The target is the Wadjet protein JetD C-terminal domain-containing protein from Corynebacterium.

Target sequence: MSCTPTERHITYWGDLDAAGFAILNAVRAHFPHTTSLLMDTATVTEFQHLAVPDPGDGSAALTHLSTEEQRAYRLLFTACRLRIEQERIPFAHVNAVIHATLAAA

Starting nanobody, numbered sequentially along the chain: QVQLQESGGGLVQAGGSLRLSCAASGNISGLEAMGWYRQAPGKEREFVAGILLTNTNYADSVKGRFTISRDNAKNTVYLQMNSLKPEDTAVYYCAAYDYTTYEDYWGQGTQVTVSS

This is the structural model for those sequences.
Amino acid sequence: MSCTPTERHITYWGDLDAAGFAILNAVRAHFPHTTSLLMDTATVTEFQHLAVPDPGDGSAALTHLSTEEQRAYRLLFTACRLRIEQERIPFAHVNAVIHATLAAA
Amino acid sequence: QVQLQESGGGLVQAGGSLRLSCAASGNISGLEAMGWYRQAPGKEREFVAGILLTNTNYADSVKGRFTISRDNAKNTVYLQMNSLKPEDTAVYYCAAYDYTTYEDYWGQGTQVTVSS
Repeated sequence: MSCTPTERHITYWGDLDAAGFAILNAVRAHFPHTTSLLMDTATVTEFQHLAVPDPGDGSAALTHLSTEEQRAYRLLFTACRLRIEQERIPFAHVNAVIHATLAAA
Repeated sequence: QVQLQESGGGLVQAGGSLRLSCAASGNISGLEAMGWYRQAPGKEREFVAGILLTNTNYADSVKGRFTISRDNAKNTVYLQMNSLKPEDTAVYYCAAYDYTTYEDYWGQGTQVTVSS
């Protein structure tokens, strides 16, 4: 997805882990209108059976996450240090969400 | 409100075992993620083990020696600690995240001391 630099609507989709949320945080610090794909509590709840250990350091404050993104991160990381790799989310689910997102735009 | 109460700490000789318990009480319906941290004197608090549904995670320093488990009927998470070393000496804290209220919860801590 792209647009002009000053009006850029970045959609970020990364691993649901300390590193992925830190990247999202950093991207949004420079591009405030950034949205995320499948980095919310609904995704964590539905796919928590895919969770694996997160080797990342989650000590930094992530002040540029949305409320939903922060909740997803806390669900996986605070008590359990777990992650969900984005590529393990079923292909059909990702396509359905992308299609729904484009239809609403 | 959720309250977490740790128990099972104490003094043990190196090579020994302890079993820590963390009992959750109150409105626990959102407690899917629970785990253990520890803090030794002069050190930062560090992750030890966690459980989300059936998925478990362990710090490298305790893998193969510690086992986390959950008893949903008792709303209790356990940390079985085997082959204890002096380096395991710390205050152990239970942690939980309630995904329905979006709150982190921590226990008061329980002291584990491993003597050589």

All structures and effects on binding here are computer predictions, not measurements.

## Candidate 1

We begin with three nanobody edits, G35M in CDR1 and A96W and Y97D in CDR3, and the modelled interface deteriorates sharply. In our reference, the starting design, Y97 lies against the target's helical residues R74 and L75 and hydrogen-bonds to its R71 backbone. Aspartate removes that ring, while the other edits add bulk beside target A79. Any of these could hurt, and the candidate has no reliable pose to inspect.

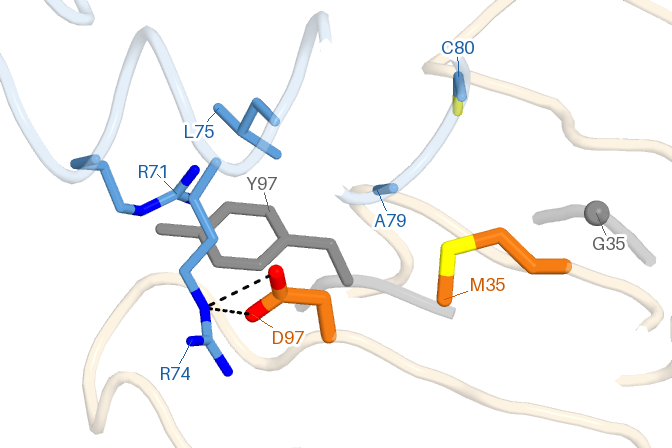
Y97D and G35M near target R71, R74, L75 and A79, with old side chains gray, new ones orange and target residues blue. Throughout, dashed lines are the polar contacts of just the one model drawn; the text goes by what most predictions agree on, which may be fewer bonds.

## Candidate 2

With L52F alone, in CDR2, predicted binding is reduced. The leucine makes a hydrophobic contact with target L82. Phenylalanine is also hydrophobic, so its size or shape may be the problem, though its placement is uncertain.

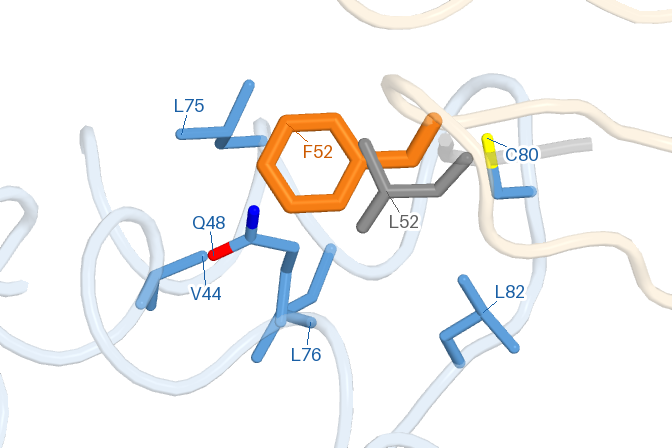
L52F among target Q48, L75, L76 and L82.

## Candidate 3

The combination of E32H, N57F and Y97L is computed to be strongly unfavorable. Binder E32 has no steady partner, but N57 rests against P53 and L82 in the target's loops and hydrogen-bonds to the backbone of C80 and R81. A phenylalanine side chain cannot make those bonds, and losing the Y97 ring may add to the cost.

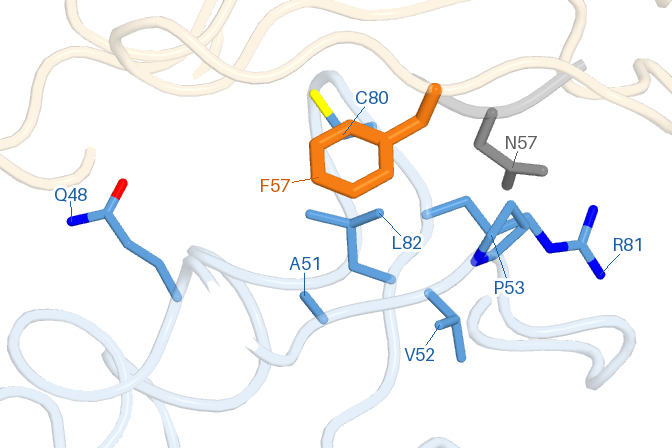
N57F beside target P53, C80, R81 and L82.

## Candidate 4

Next come I28T, N57H and D104Y, and predicted binding is greatly reduced. Binder I28 makes no lasting contact, so suspicion falls on the other two. Histidine may not reproduce asparagine's bonding geometry, and tyrosine cannot keep the salt bridge from D104 to target R74.

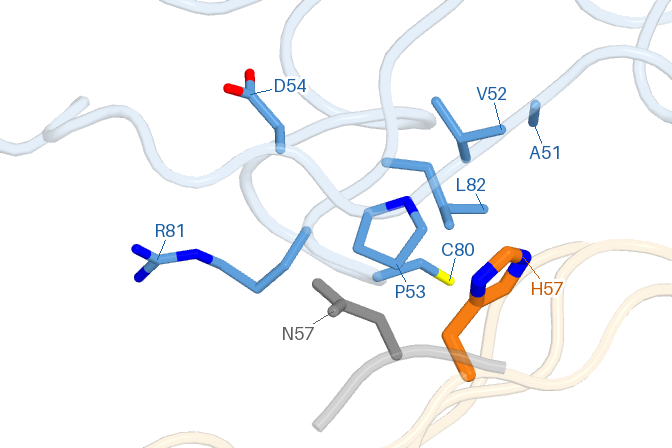
N57H with target P53, C80, R81 and L82.

## Candidate 5

Under E32S, N57I and D104E, the modelled interface deteriorates severely. Isoleucine offers no polar group to the target's loop backbone. Glutamate keeps the charge facing target R74 but has a longer reach. Without a dependable pose, we cannot separate these effects.

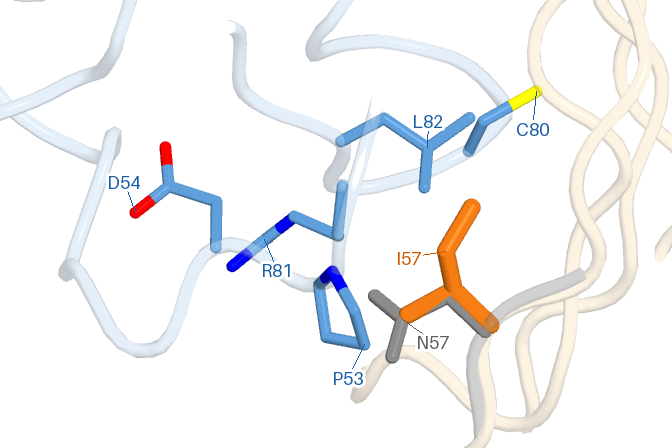
N57I laid onto the reference pose, near target P53, C80, R81 and L82.

## Candidate 6

G35P leaves predicted binding essentially unchanged. Glycine only grazes target A79, whereas proline sits against it. Binder Y97 trades target L75 for T78 and A79, and binder E32 picks up L75. The changes appear to cancel, and the starting design remains the reference.

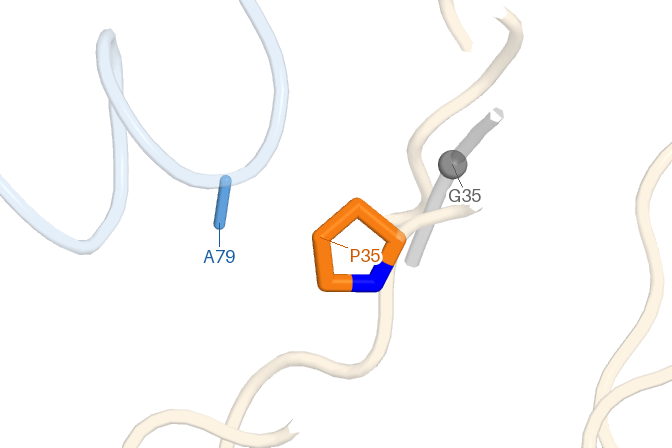
G35P next to target A79.

## Candidate 7

Together, N55F, A95F and A96W are computed to be highly unfavorable. Binder N55 hydrogen-bonds to the backbone of target Q48, which a phenyl ring cannot do. Both alanines lightly touch target A79, so two large rings there may also cause crowding.

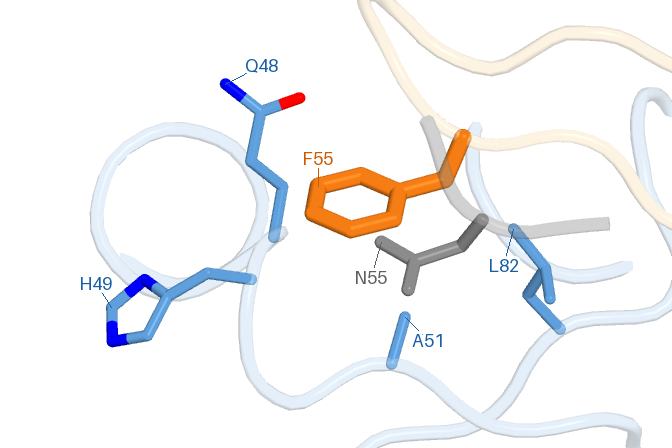
N55F near target Q48, H49, A51 and L82.

## Candidate 8

Now take L52N, Y97L and Y102P: predicted binding is sharply reduced. Three packing residues change at once, with L52 facing target L82, Y97 facing target R74 and L75, and Y102 facing target R71. No convincing pose emerges, plausibly because so much hydrophobic and aromatic surface disappears.

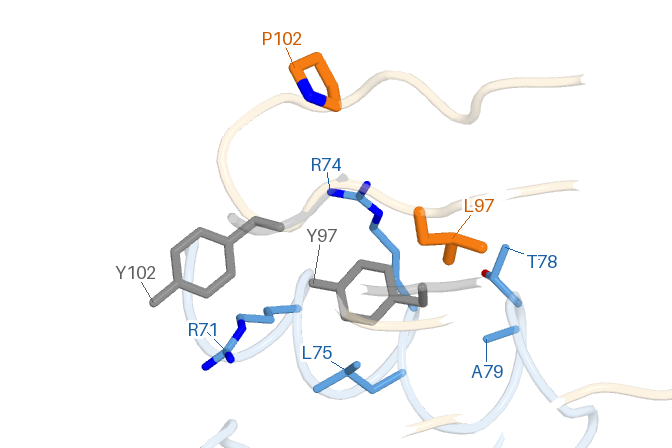
Y97L and Y102P along target R71, R74 and L75.

## Candidate 9

D104Y returns on its own, and the modelled interface deteriorates drastically. This edit is therefore damaging even without its companions from candidate 4. The likely reason is the lost salt bridge to target R74, although the ring's bulk could also matter.

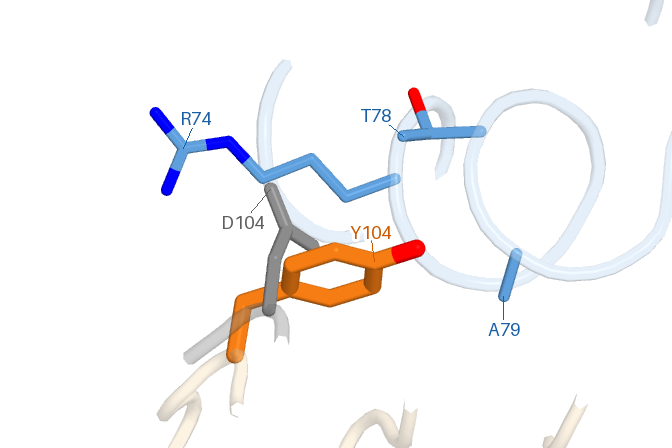
D104Y beside target R74, T78 and A79.

## Candidate 10

By itself, G35M is computed to be very unfavorable. The methionine cannot be placed with confidence, but recall that proline is tolerated here. The space beside target A79 seems to admit a compact residue and exclude a long one.

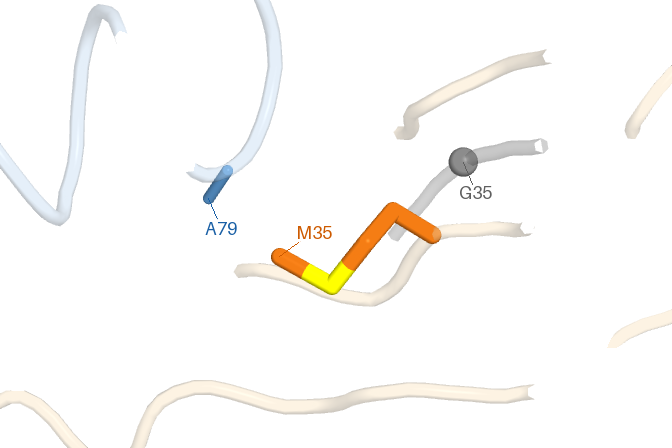
G35M next to target A79.

## Candidate 11

With N55T, in CDR2, the modelled interface improves. Threonine keeps the hydrogen bond to the backbone of target Q48, adds one to its side chain, and nestles against target Q48 and L82. A hydroxyl paired with a methyl group seems to suit this partly polar, partly hydrophobic spot. Binder L52 and Y97 also gain contacts with target L75 and T78, respectively. We carry N55T forward in the new reference.

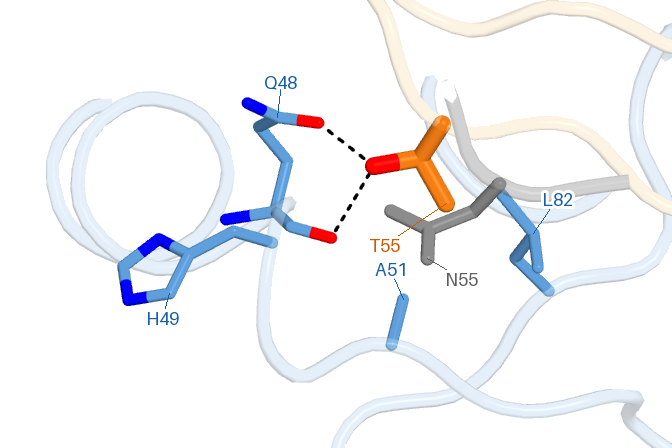
N55T with target Q48, H49, A51 and L82.

## Candidate 12

We revisit G35P, now on top of N55T, and predicted binding is reduced. Proline again meets target A79, as does binder Y97. However, T55 loses its bond to the target's Q48 side chain, and D104 no longer leans on target T78. An edit that is neutral in one background can apparently disturb a gain in another, so glycine stays.

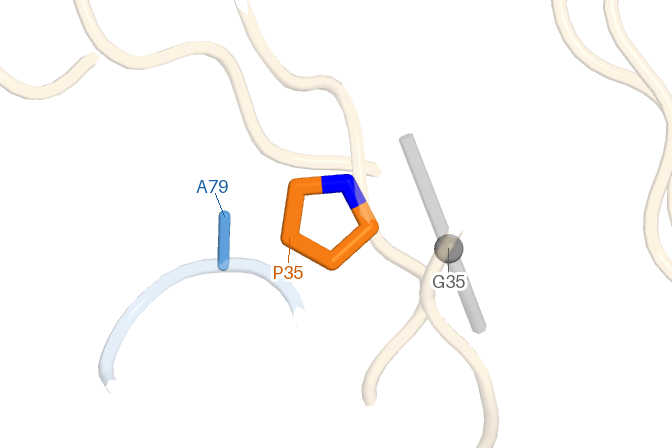
G35P and target A79.

## Candidate 13

Predicted binding is improved by I28T, T100L and Y102E. At binder position 102, a hydrogen bond to target R71 becomes a salt bridge, with packing preserved. Binder L100 brushes that arginine, Y97 now rests on it, and the Y99 backbone bonds to it. Binder A33 gains target L75, while T28 still has no steady contact. Charge pairing is a plausible explanation, but no candidate isolates it. All three edits enter the reference.

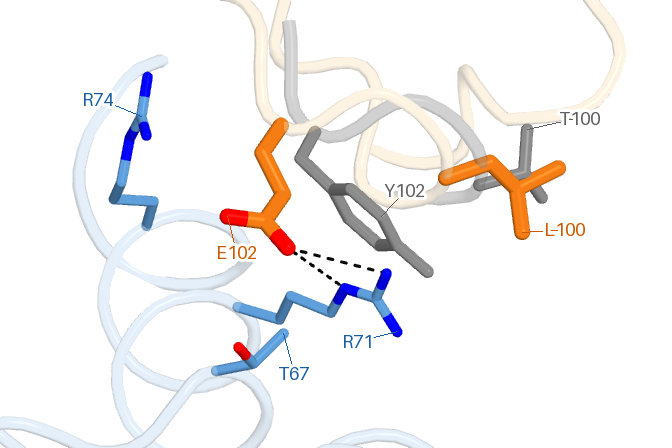
Y102E and T100L near target T67, R71 and R74.

## Candidate 14

After A33F, T55Q and N57I, the modelled interface deteriorates greatly. Phenylalanine may crowd target L75, where alanine already fits, and glutamine may overshoot threonine's contacts with target Q48. Isoleucine again removes the amide that bonds to the target's C80 and R81 backbone.

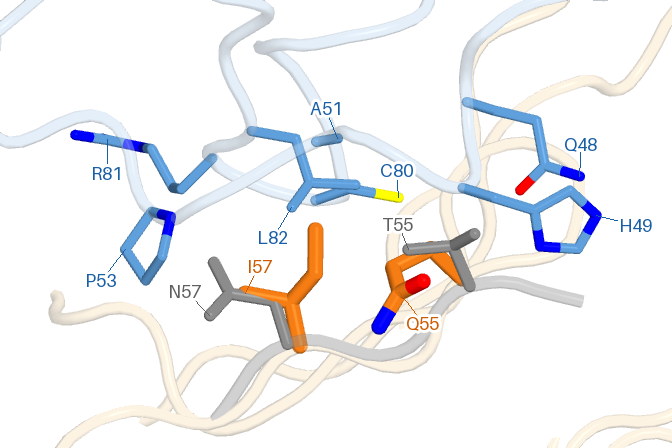
N57I and T55Q laid onto the reference pose, near target Q48, P53, C80, R81 and L82.

## Candidate 15

The set A33R, Y99F and D104N is computed to be strongly unfavorable. Binder A33 and Y99 both touch target L75, a hydrophobic neighbor probably ill suited to a long, charged arginine. D104N also neutralizes the partner of target R74. We have no trustworthy pose to apportion the loss.

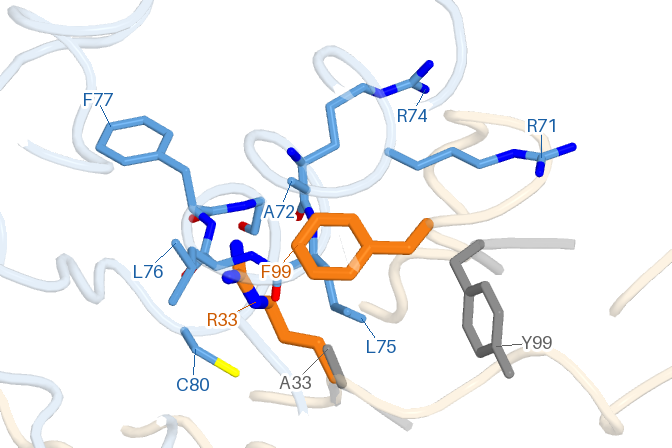
A33R and Y99F laid onto the reference pose, around target R71, R74 and L75.

## Candidate 16

With E32L, A95M and A96S, predicted binding is improved. Glutamate only skims target T45 and L75, whereas leucine settles against L75. Methionine extends alanine's slight touch on target A79 into packing against T78 and A79, while S96 has no steady contact. The binder backbone gains a bond from L100 to target R71 and loses one from E102 to target R74. Added hydrophobic packing probably helps, though the individual contributions are unknown. The reference takes all three edits.

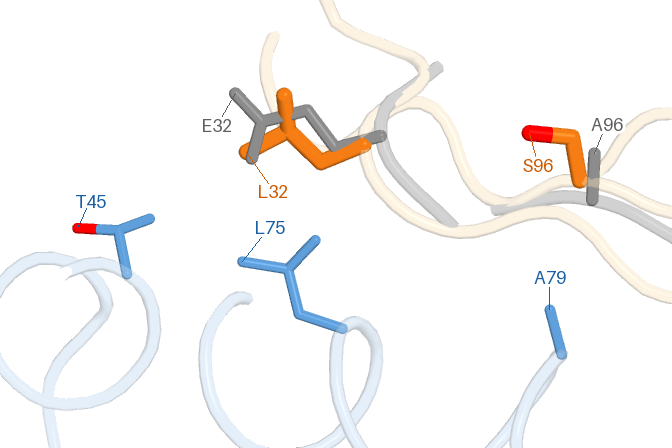
E32L and A96S with target T45, L75 and A79.

## Candidate 17

G50R, N57A and Y97W make the modelled interface deteriorate steeply. Binder G50 lies close to target A79 and C80, where arginine may not fit. Alanine gives up N57's bonds to the target loop, and tryptophan may be too large for tyrosine's place against target R71, R74 and L75. The reference stands.

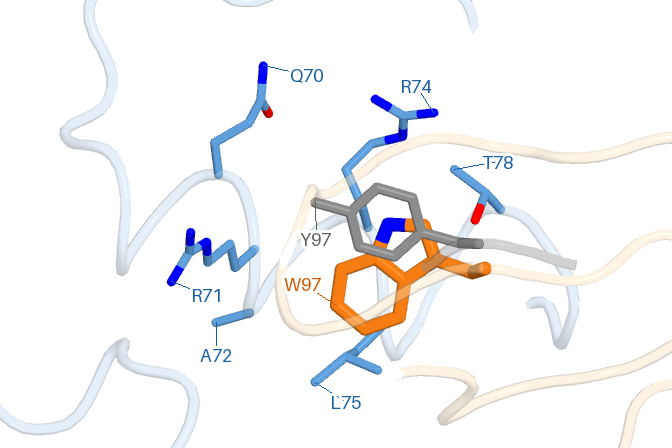
Y97W laid onto the reference pose, beside target R71, R74 and L75.

## What this target wants

The best design is candidate 16, carrying I28T, E32L, N55T, A95M, A96S, T100L and Y102E. Its predicted binding is greatly improved over the start, and its interface is modelled with confidence.

Final sequence: QVQLQESGGGLVQAGGSLRLSCAASGNTSGLLAMGWYRQAPGKEREFVAGILLTTTNYADSVKGRFTISRDNAKNTVYLQMNSLKPEDTAVYYCMSYDYLTEEDYWGQGTQVTVSS

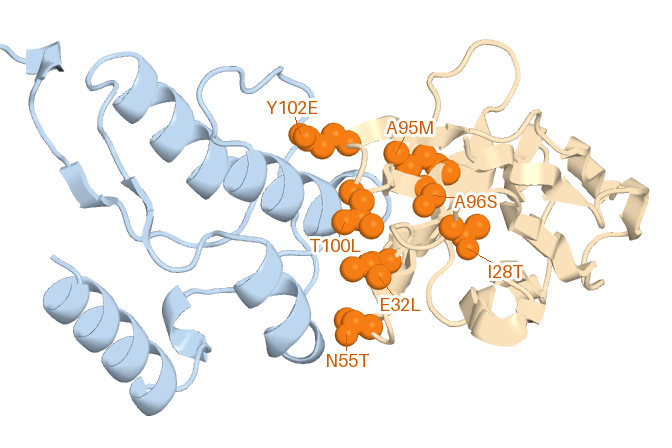
The whole final complex, with the target pale blue, the binder pale orange and side chains that differ from the start as orange spheres.

Along the target helix, the predictions favor acidic binder residues opposite the arginines: E102 for R71 and D104 for R74. They also favor hydrophobic cover, with binder L32, A33, Y97 and Y99 around target L75, and M95 against target T78 and A79.

In CDR2, they favor short polar side chains, T55 for target Q48 and N57 for the target's C80 and R81 backbone, supported by leucines at 52 and 53. The framework contributes too: Y37 hydrogen-bonds to target T78 and R81, and F47 lies against target C80 and R81.

The clearest things to avoid, on these predictions, are tyrosine in place of the acid at binder position 104, methionine at 35, phenylalanine at 52, and proline at 35 once T55 is present. Keeping N57 and Y97 also looks prudent: every candidate that replaces either fares far worse, though always alongside other edits.